Q: The target is a bacterial antibiotic biosynthesis monooxygenase: MTVRVVAHLRAQEGKGAVLGEALKGLIEPTRAEPGNISYELLASLDDDRDFTFVEEYQDSEALDAHMQTPHVAAAMAAMPELVDGGLDLRTYRQVG

The starting nanobody, numbered sequentially along its chain, is: EVQLVESGGGLVQAGGSLRLSCAASGSISSILFMGWYRQAPGKQRVVVASINSGDGTIYSNSVKGRFTISRDNAKNTVYLQMNSLKPEDTAVYYCWLIDSDFRFYWGQGTQVTVSS

Predicted starting complex, target first:
């Protein structure tokens, strides 16, 4: 059964544009992962610091592999200086 | 509350070695990523190295081959072995981590000074 992921991020004050560019850098490498089904970045219509990833992986092992990739590691190393507090990342199965 | 405490900094001659440690204490979830930044005088803080829960490592180009990051899960500790140190490595080194709830933490820093 596929795994769906929703990850919310909020940039630190004044860092919305920088965060947005850094997050866009994850898209192509993530979509190239064998276990990634989809990977989309959304920007809030109301808040230029507010971003959300909507993702889908073949299974939990594919999500684990994603978290171990060099592109995720590089992005996470940058996050403490760009993101306010942390990420809100939740996993789901589709029920509807 | 989670606290990160860096140690192992100090003064060392060029060509020498230091080993930094960073211990996480408090009520902490599993650790997904740990790493090191550094900030040289008058410069911006930059990434040095990181290690993930699967022991995958990333290094900046300026330290590859000289620095090695490692961790001890039993102690919630990350290490940075710094060999062949150069004056350009002089900086405050900050430990950081991301836990399994994706919360970010960082320490107060430890000074590394490399004399020529």
């Amino acid at each position: 059964m596929t795994v769906r992921v929703v990850a919310h991020l909020r940039a630190q004050e004044g860092k919305g544009a920088v965060l947005g560019e850094a997050l866009k850098g994850l898209i192509e490498p993530t979509r190239a992962e064998p276990g990634n089904i989809s990977y989309e970045l959304l920007a809030s219509l109301d808040d230029d610091r507010d971003f959300t990833f909507v993702e889908e992986y073949q299974d939990s092992e594919a999500l684990d592999a994603h978290m171990q990739t060099p592109h995720v590691a590089a992005a996470m190393a940058a996050m403490p200086e760009l993101v306010d507090g942390g990420l809100d990342l939740r996993t789901y199965r589709q029920v509807g | 509350e989670v606290q990160l405490v860096e140690s192992g900094g100090g003064l060392v001659q060029a060509g020498g070695s230091l080993r930094l440690s960073c211990a996480a204490s408090g009520s902490i979830s599993s650790i997904l990523f740990m790493g090191w930044y550094r900030q040289a005088p008058g410069k911006q803080r930059v990434v040095v190295a990181s290690i993930n829960s699967g022991d995958g490592t990333i290094y900046s180009n300026s330290v590859k081959g000289r620095f090695t990051i490692s961790r001890d899960n039993a102690k919630n500790t990350v290490y940075l072995q710094m060999n062949s140190l150069k004056p350009e490595d002089t900086a405050v080194y900050y430990c950081w981590l991301i836990d399994s709830d994706f919360r970010f933490y960082w320490g107060q820093g430890t000074q590394v000074t490399v004399s020529s």

A: All structures and binding outcomes here are computed, not measured.

Q: The first mutant carries N52T and R103Q. In the binder's CDR2, N52 hydrogen-bonds to target Q68, while R103 in CDR3 grazes target G85 and G86. What happens?

A: Predicted binding is essentially unchanged, so the starting design stays. T52 keeps the hydrogen bond, and Q103 only brushes target G85, G86 and L87. One small polar side chain seems able to stand in for another at 52.

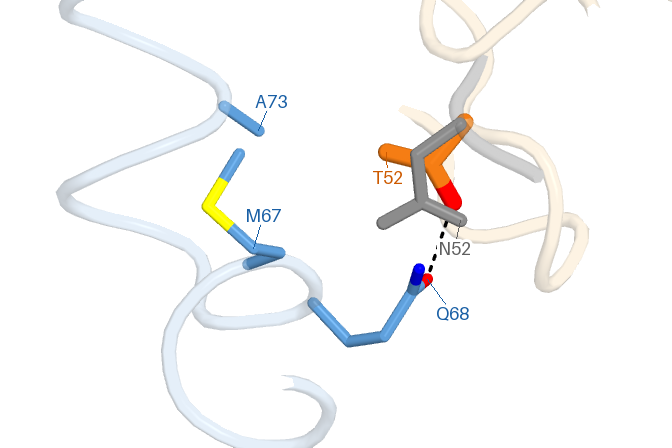
N52T beside target M67, Q68 and A73, with the old side chain gray, the new one orange and target residues blue. These views use one predicted model apiece and draw its polar contacts as dashes; the description keeps to bonds found in a majority of the models.

Q: What about F102W with F104E, both in CDR3? F102 rests on target M67, M76, L87 and L89, and F104 on target M79, P80, V83 and G85 to L87. Their backbones hydrogen-bond to L87 and G85, respectively.

A: Computed binding goes down sharply. No reliable pose emerges, though a charged glutamate plausibly suits this nonpolar patch poorly.

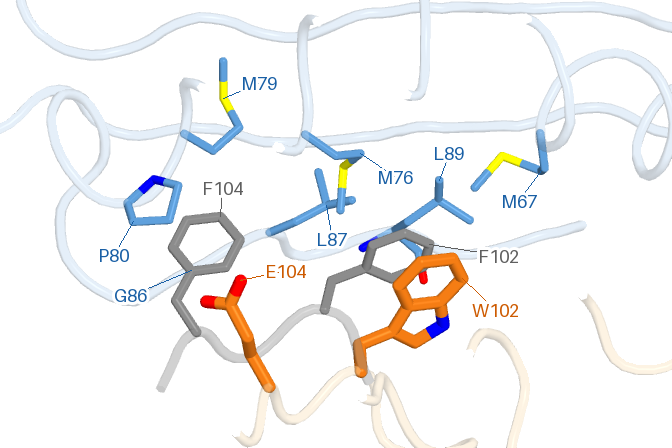
F102W and F104E with target M67, M76, M79, P80, L87 and L89.

Q: N52L and G54T alter CDR2, where the N52 side chain and G54 backbone hydrogen-bond to target Q68. How do they fare?

A: The pair is predicted to be deleterious. T54 touches and hydrogen-bonds to Q68, but L52 can only lean against Q68 and target A73. Losing the polar group at 52 or glycine's flexibility could be responsible.

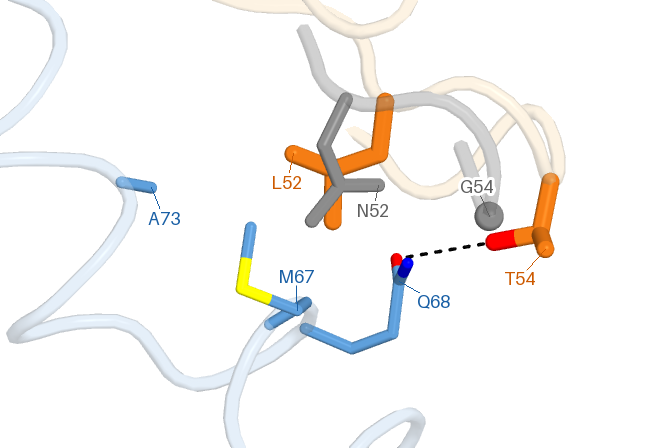
N52L and G54T near target M67, Q68 and A73.

Q: And F33H with F102V? F33 in CDR1 lies against target M67, A73 and M76, sharing both methionines with F102.

A: Predicted binding is greatly reduced, and the binder's placement is uncertain. Both replacements take hydrophobic surface away from the methionines, so either might be costly.

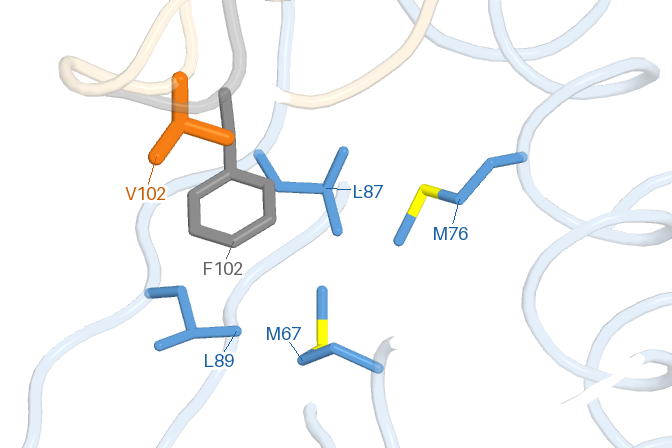
F102V overlaid on the earlier pose, with target M67, M76, L87 and L89.

Q: Suppose F102L and F104Y replace the rings covering target L89 and P80, respectively?

A: Computed binding goes down steeply, with no dependable pose. Leucine gives up a flat ring and tyrosine adds a hydroxyl near nonpolar residues, but their effects cannot be separated.

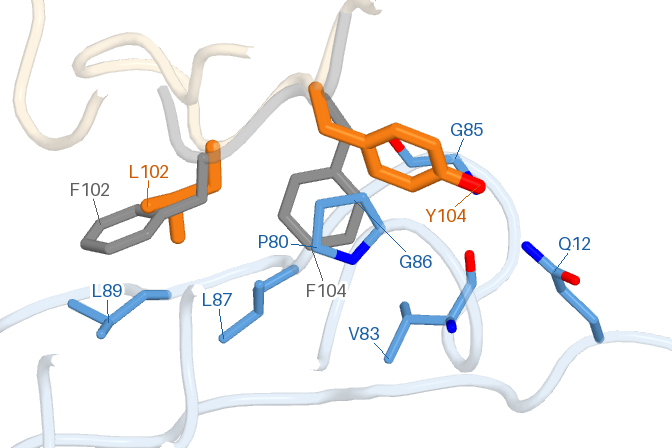
F104Y and F102L overlaid on the earlier pose, with target P80, V83, L87 and L89.

Q: Now M34G accompanies F102W. M34 in CDR1 has no lasting target contact, while F102 sits among the target's methionines and leucines.

A: This mutant is predicted to be about neutral and is not kept. W102 retains target M67, L87, L89 and the backbone hydrogen bond, while binder W96 picks up target M76. Tryptophan appears tolerable here, which points to F104E in the earlier pairing.

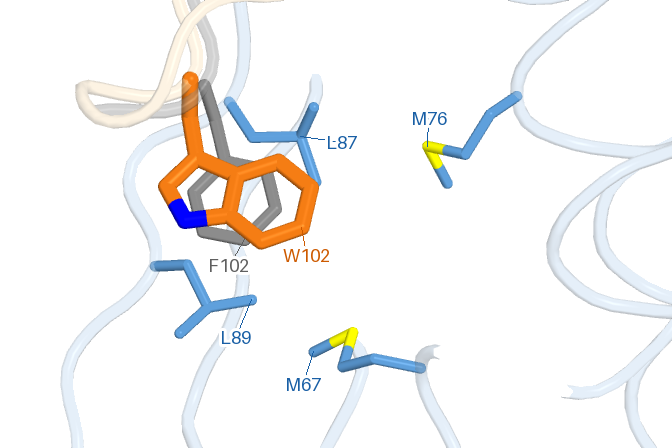
F102W among target M67, M76, L87 and L89.

Q: What of I58V and I98K? I58 in CDR2 touches target P70, A73 and A74, and I98 in CDR3 touches target M76.

A: Predicted binding is strongly reduced, leaving no trustworthy pose. Burying lysine's charge against methionine is a plausible cause, although the shorter valine may contribute.

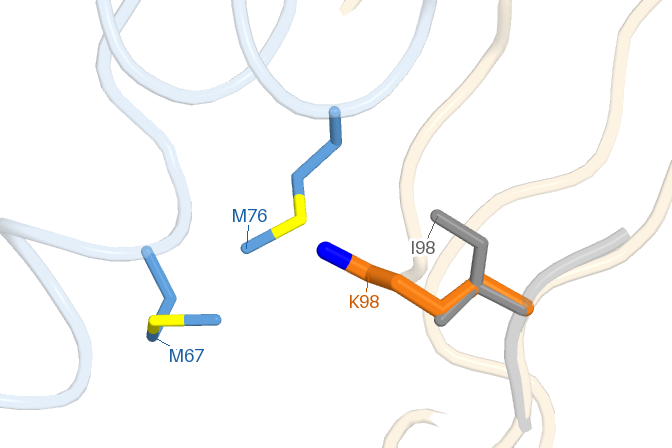
I98K overlaid on the earlier pose, with target M67 and M76.

Q: G54N comes with F104E. The G54 backbone bonds to target Q68, and F104 covers the patch around target P80.

A: The combination is predicted to be highly deleterious, and its pose is unresolved. Both mutants containing F104E behave alike, strengthening the suspicion that this patch disfavors a carboxylate.

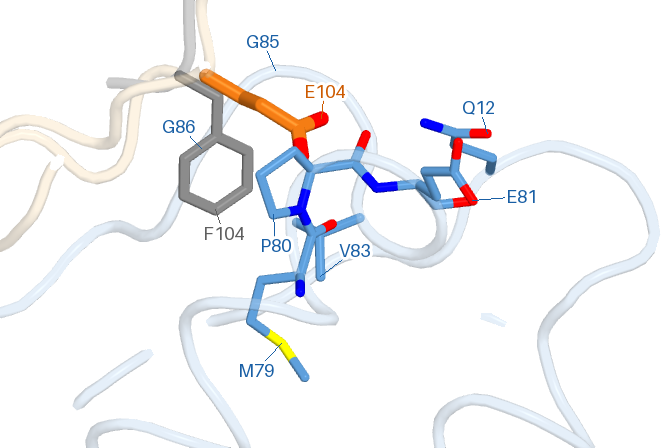
F104E overlaid on the earlier pose, with target M79, P80, V83, G85 and G86.

Q: How about F33Y with N52T? F33 contacts target M67, A73 and M76, and N52 bonds to target Q68.

A: Predicted binding is greatly improved, making this the best design so far. Y33 stays against A73 and M76 and adds a hydrogen bond to the M67 backbone, while T52 holds Q68. Since N52T appeared in a neutral mutant, tyrosine's hydroxyl is the likelier contributor, though it is not tested alone.

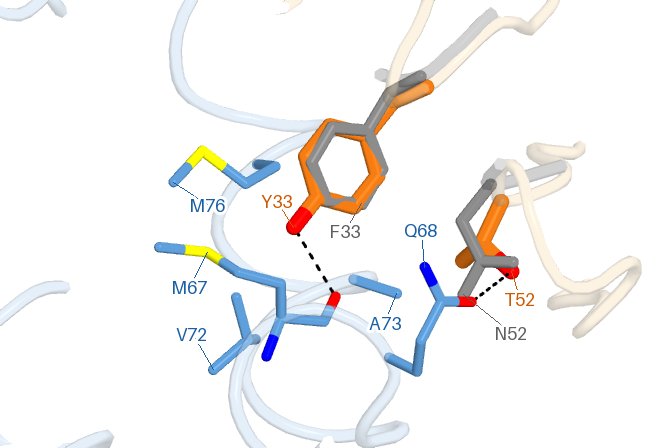
F33Y and N52T with target M67, Q68, A73 and M76.

Q: On that background come G56L in CDR2 and D99L in CDR3. Neither original residue touches the target consistently.

A: Computed binding goes up, and both replacements are carried forward. L56 reaches target P70, and binder R103 now hydrogen-bonds to the target's G85 backbone, though Y33 loses target A73. Covering the proline may help. L99 makes no stable contact, so its role is unexplained.

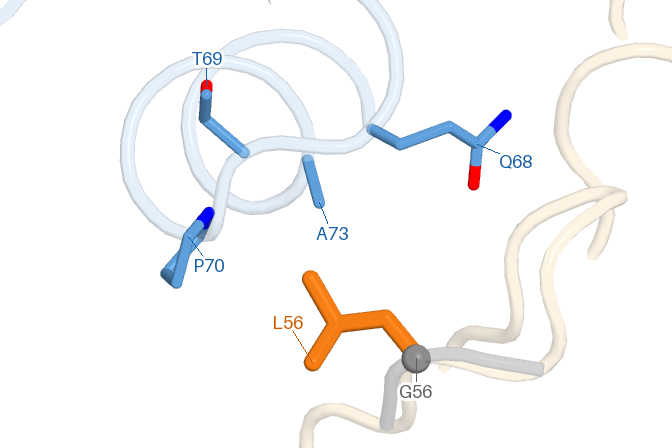
G56L near target Q68, T69, P70 and A73.

Q: What if L56S and F104Y change the residues resting on target P70 and the P80 patch, respectively?

A: Against the best design so far, predicted binding is much reduced. S56 merely skims target Q68. Y104 loses target V83, L87 and the backbone bond to G85, and binder R103 also lets go of G85. The hydroxyl may unseat the ring, on top of the lost proline contact.

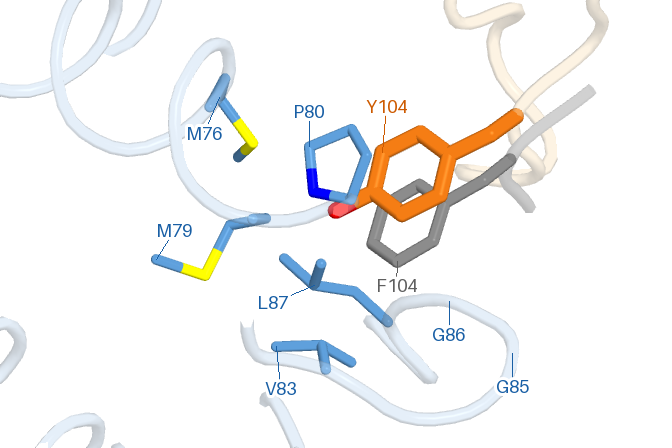
F104Y with target M79, P80, V83, G85 and L87.

Q: T52N restores asparagine where threonine bonds to target Q68, and I98W enlarges a residue touching target M76. The result?

A: Computed binding goes down. N52 still bonds to Q68. W98 hydrogen-bonds to the M76 backbone and spreads onto target M79, P80, G86 and L87, but binder F104 loses M79 and R103 loses target G85. The tryptophan may be crowding its neighbors.

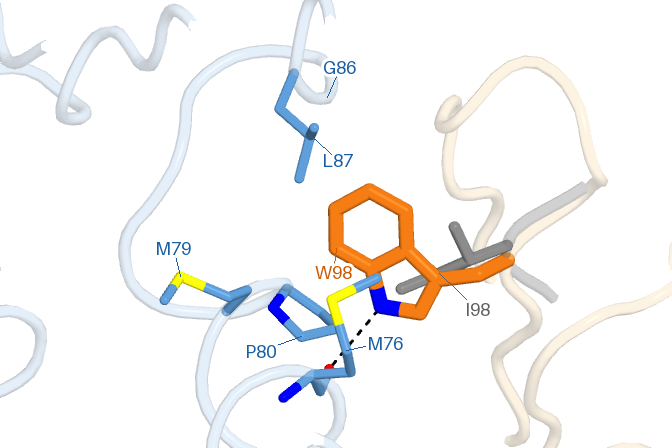
I98W with target M76, M79, P80, G86 and L87.

Q: Consider Y33H and T52D. Y33 bonds to the target's M67 backbone and touches M76, while T52 bonds to target Q68.

A: Together they are predicted to be deleterious. H33 keeps only M76, apparently too short to reach the backbone. D52 hardly meets Q68, and binder S53 and G54 lose their hydrogen bonds to it too, suggesting that this polar network is disturbed.

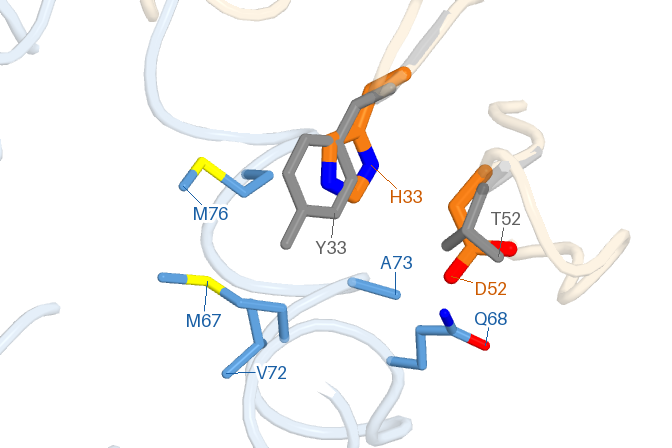
Y33H and T52D near target M67, Q68, A73 and M76.

Q: And I98W with F104W, where I98 meets target M76 and F104 fills the neighboring patch?

A: Predicted binding is reduced by a wide margin. W98 again bonds to the M76 backbone, but W104 lacks target M79, L87 and the backbone bond to G85. Two bulky rings probably fit this space poorly.

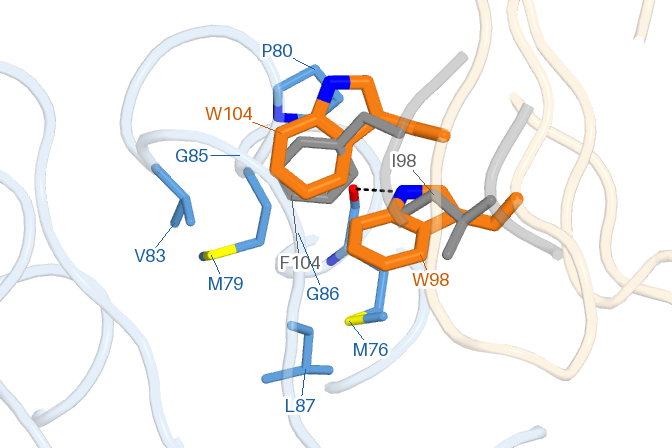
F104W and I98W with target M76, M79, P80, V83 and L87.

Q: L56F is paired with F104D. L56 lies on target P70, and F104 spans target M79 to L87.

A: Computed binding goes down heavily. F56 touches target P70 and A73, but D104 scarcely reaches G86 and L87. The binder shifts, and Y33 trades its bond to target M67 for one to A77. A short, charged side chain likely cannot anchor CDR3.

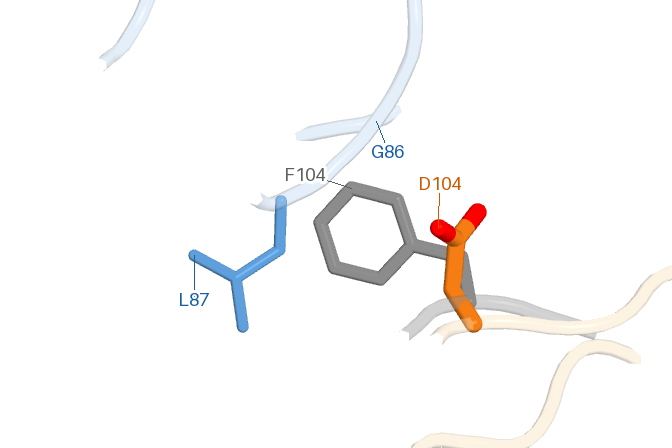
F104D near target G86 and L87, with the old binder overlaid on the new pose.

Q: What do G54R and L56R do? The G54 backbone bonds to target Q68, and L56 covers target P70.

A: Predicted binding is reduced. R54 forms a salt bridge with target D64, and both arginines lean on Q68, but the backbone bond and proline contact disappear. An exposed ion pair may not repay those losses.

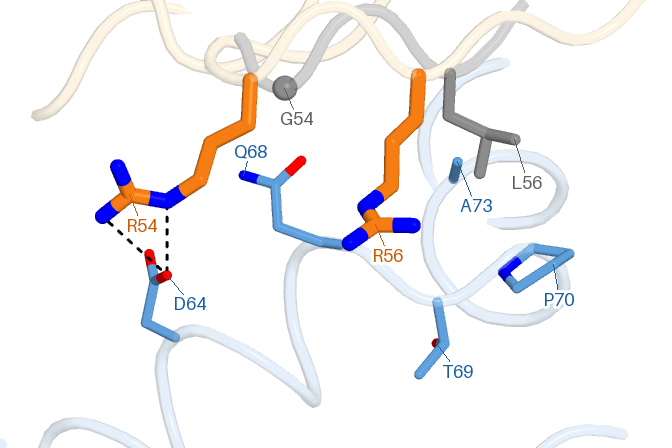
L56R and G54R with target D64, Q68 and P70.

Q: How does S50V with F104R fare? S50 in CDR2 lightly touches target A73 and A77, while F104 sits in the patch around target P80.

A: It is predicted to be strongly deleterious. V50 settles against A77. R104 hydrogen-bonds to the target's G85 backbone but loses the ring's packing, and binder F102 loses its backbone bond to target L87. Positive charge seems no more suitable here than negative.

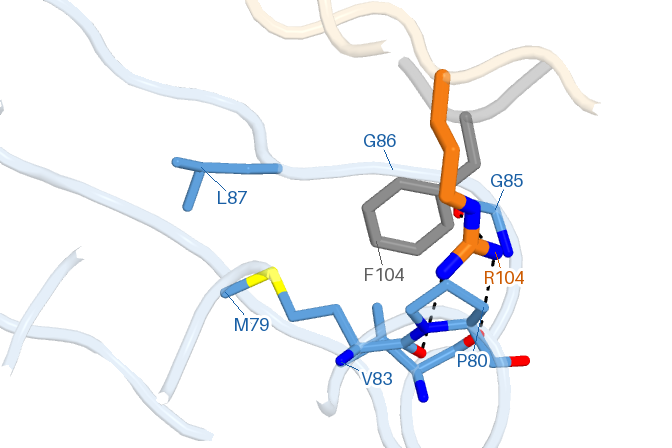
F104R with target M79, P80, V83, G85 and L87.

Q: What about I58L and R103Q? I58 now rests on target A73 and A74, and R103 touches target G85 and bonds to its backbone.

A: Predicted binding is improved, so this becomes the best design so far. L58 keeps both alanines, while Q103 bonds to the target's L87 backbone instead. Leucine may fit the helix better, or glutamine may secure the loop. R103Q appeared in a neutral mutant on another background, so the credit remains open.

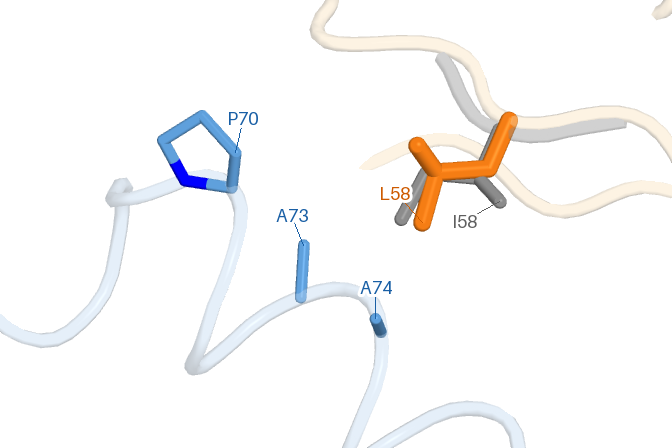
I58L against target P70, A73 and A74.

Q: D101L comes with F104M in CDR3. D101 just brushes target L87, and F104 covers the adjacent nonpolar patch.

A: Computed binding goes down substantially. L101 remains peripheral. M104 keeps target M79, P80 and G86 but loses V83, L87 and the backbone bond to G85, and binder Q103 loses its L87 bond. Hydrophobicity without the ring's shape appears insufficient.

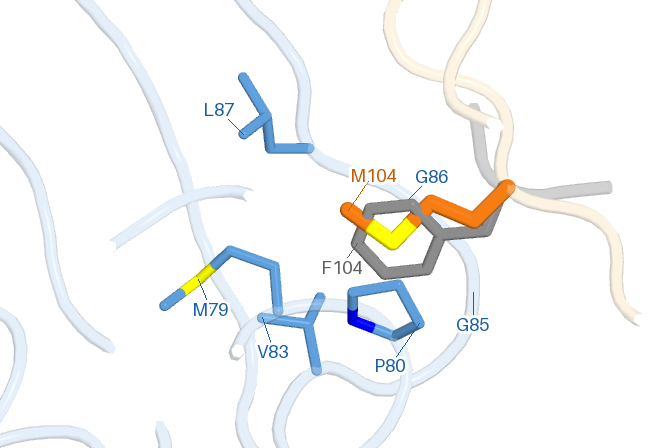
F104M with target M79, P80, V83, G85 and L87.

Q: Which design comes out best overall?

A: The one carrying F33Y, N52T, G56L, I58L, D99L and R103Q. Its predicted binding is greatly improved over the start, and its modelled interface is confident.

Final sequence: EVQLVESGGGLVQAGGSLRLSCAASGSISSILYMGWYRQAPGKQRVVVASITSGDLTLYSNSVKGRFTISRDNAKNTVYLQMNSLKPEDTAVYYCWLILSDFQFYWGQGTQVTVSS

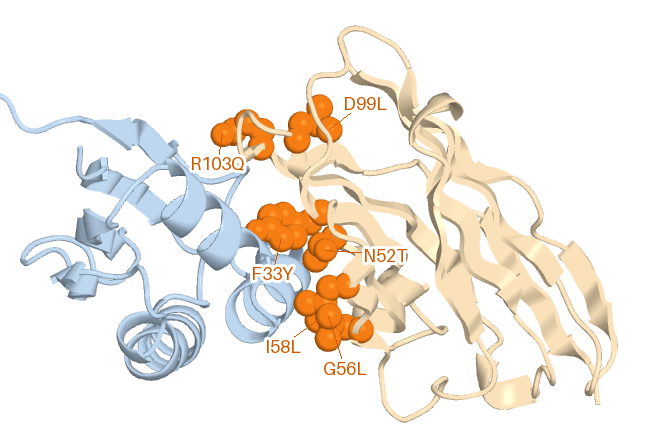
The final complex, with the target pale blue, the binder pale orange and the changed side chains as orange spheres.

Q: What does this target want from a binder?

A: The predictions favor hydrophobic cover of its helical face and neighboring loop, edged with hydrogen bonds. In the binder, they favor phenylalanine at 104, a large aromatic at 102 and isoleucine at 98. Tyrosine at 33 reaches the target's M67 backbone, and glutamine at 103 reaches that of L87. Small, uncharged T52, S53 and G54 hold target Q68, while leucines at 56 and 58 cover target P70, A73 and A74.

Binder Y37, V47, W96 and W106 contact the stretch from target A77 to E81, and R45 forms a salt bridge with E81, though none of these is varied.

The predictions disfavor replacing F104: every such mutant fares much worse, albeit always alongside another replacement. They also argue against charge on the nonpolar patches, shrinking 102, enlarging 98 and giving up the hydrogen bonds to target Q68.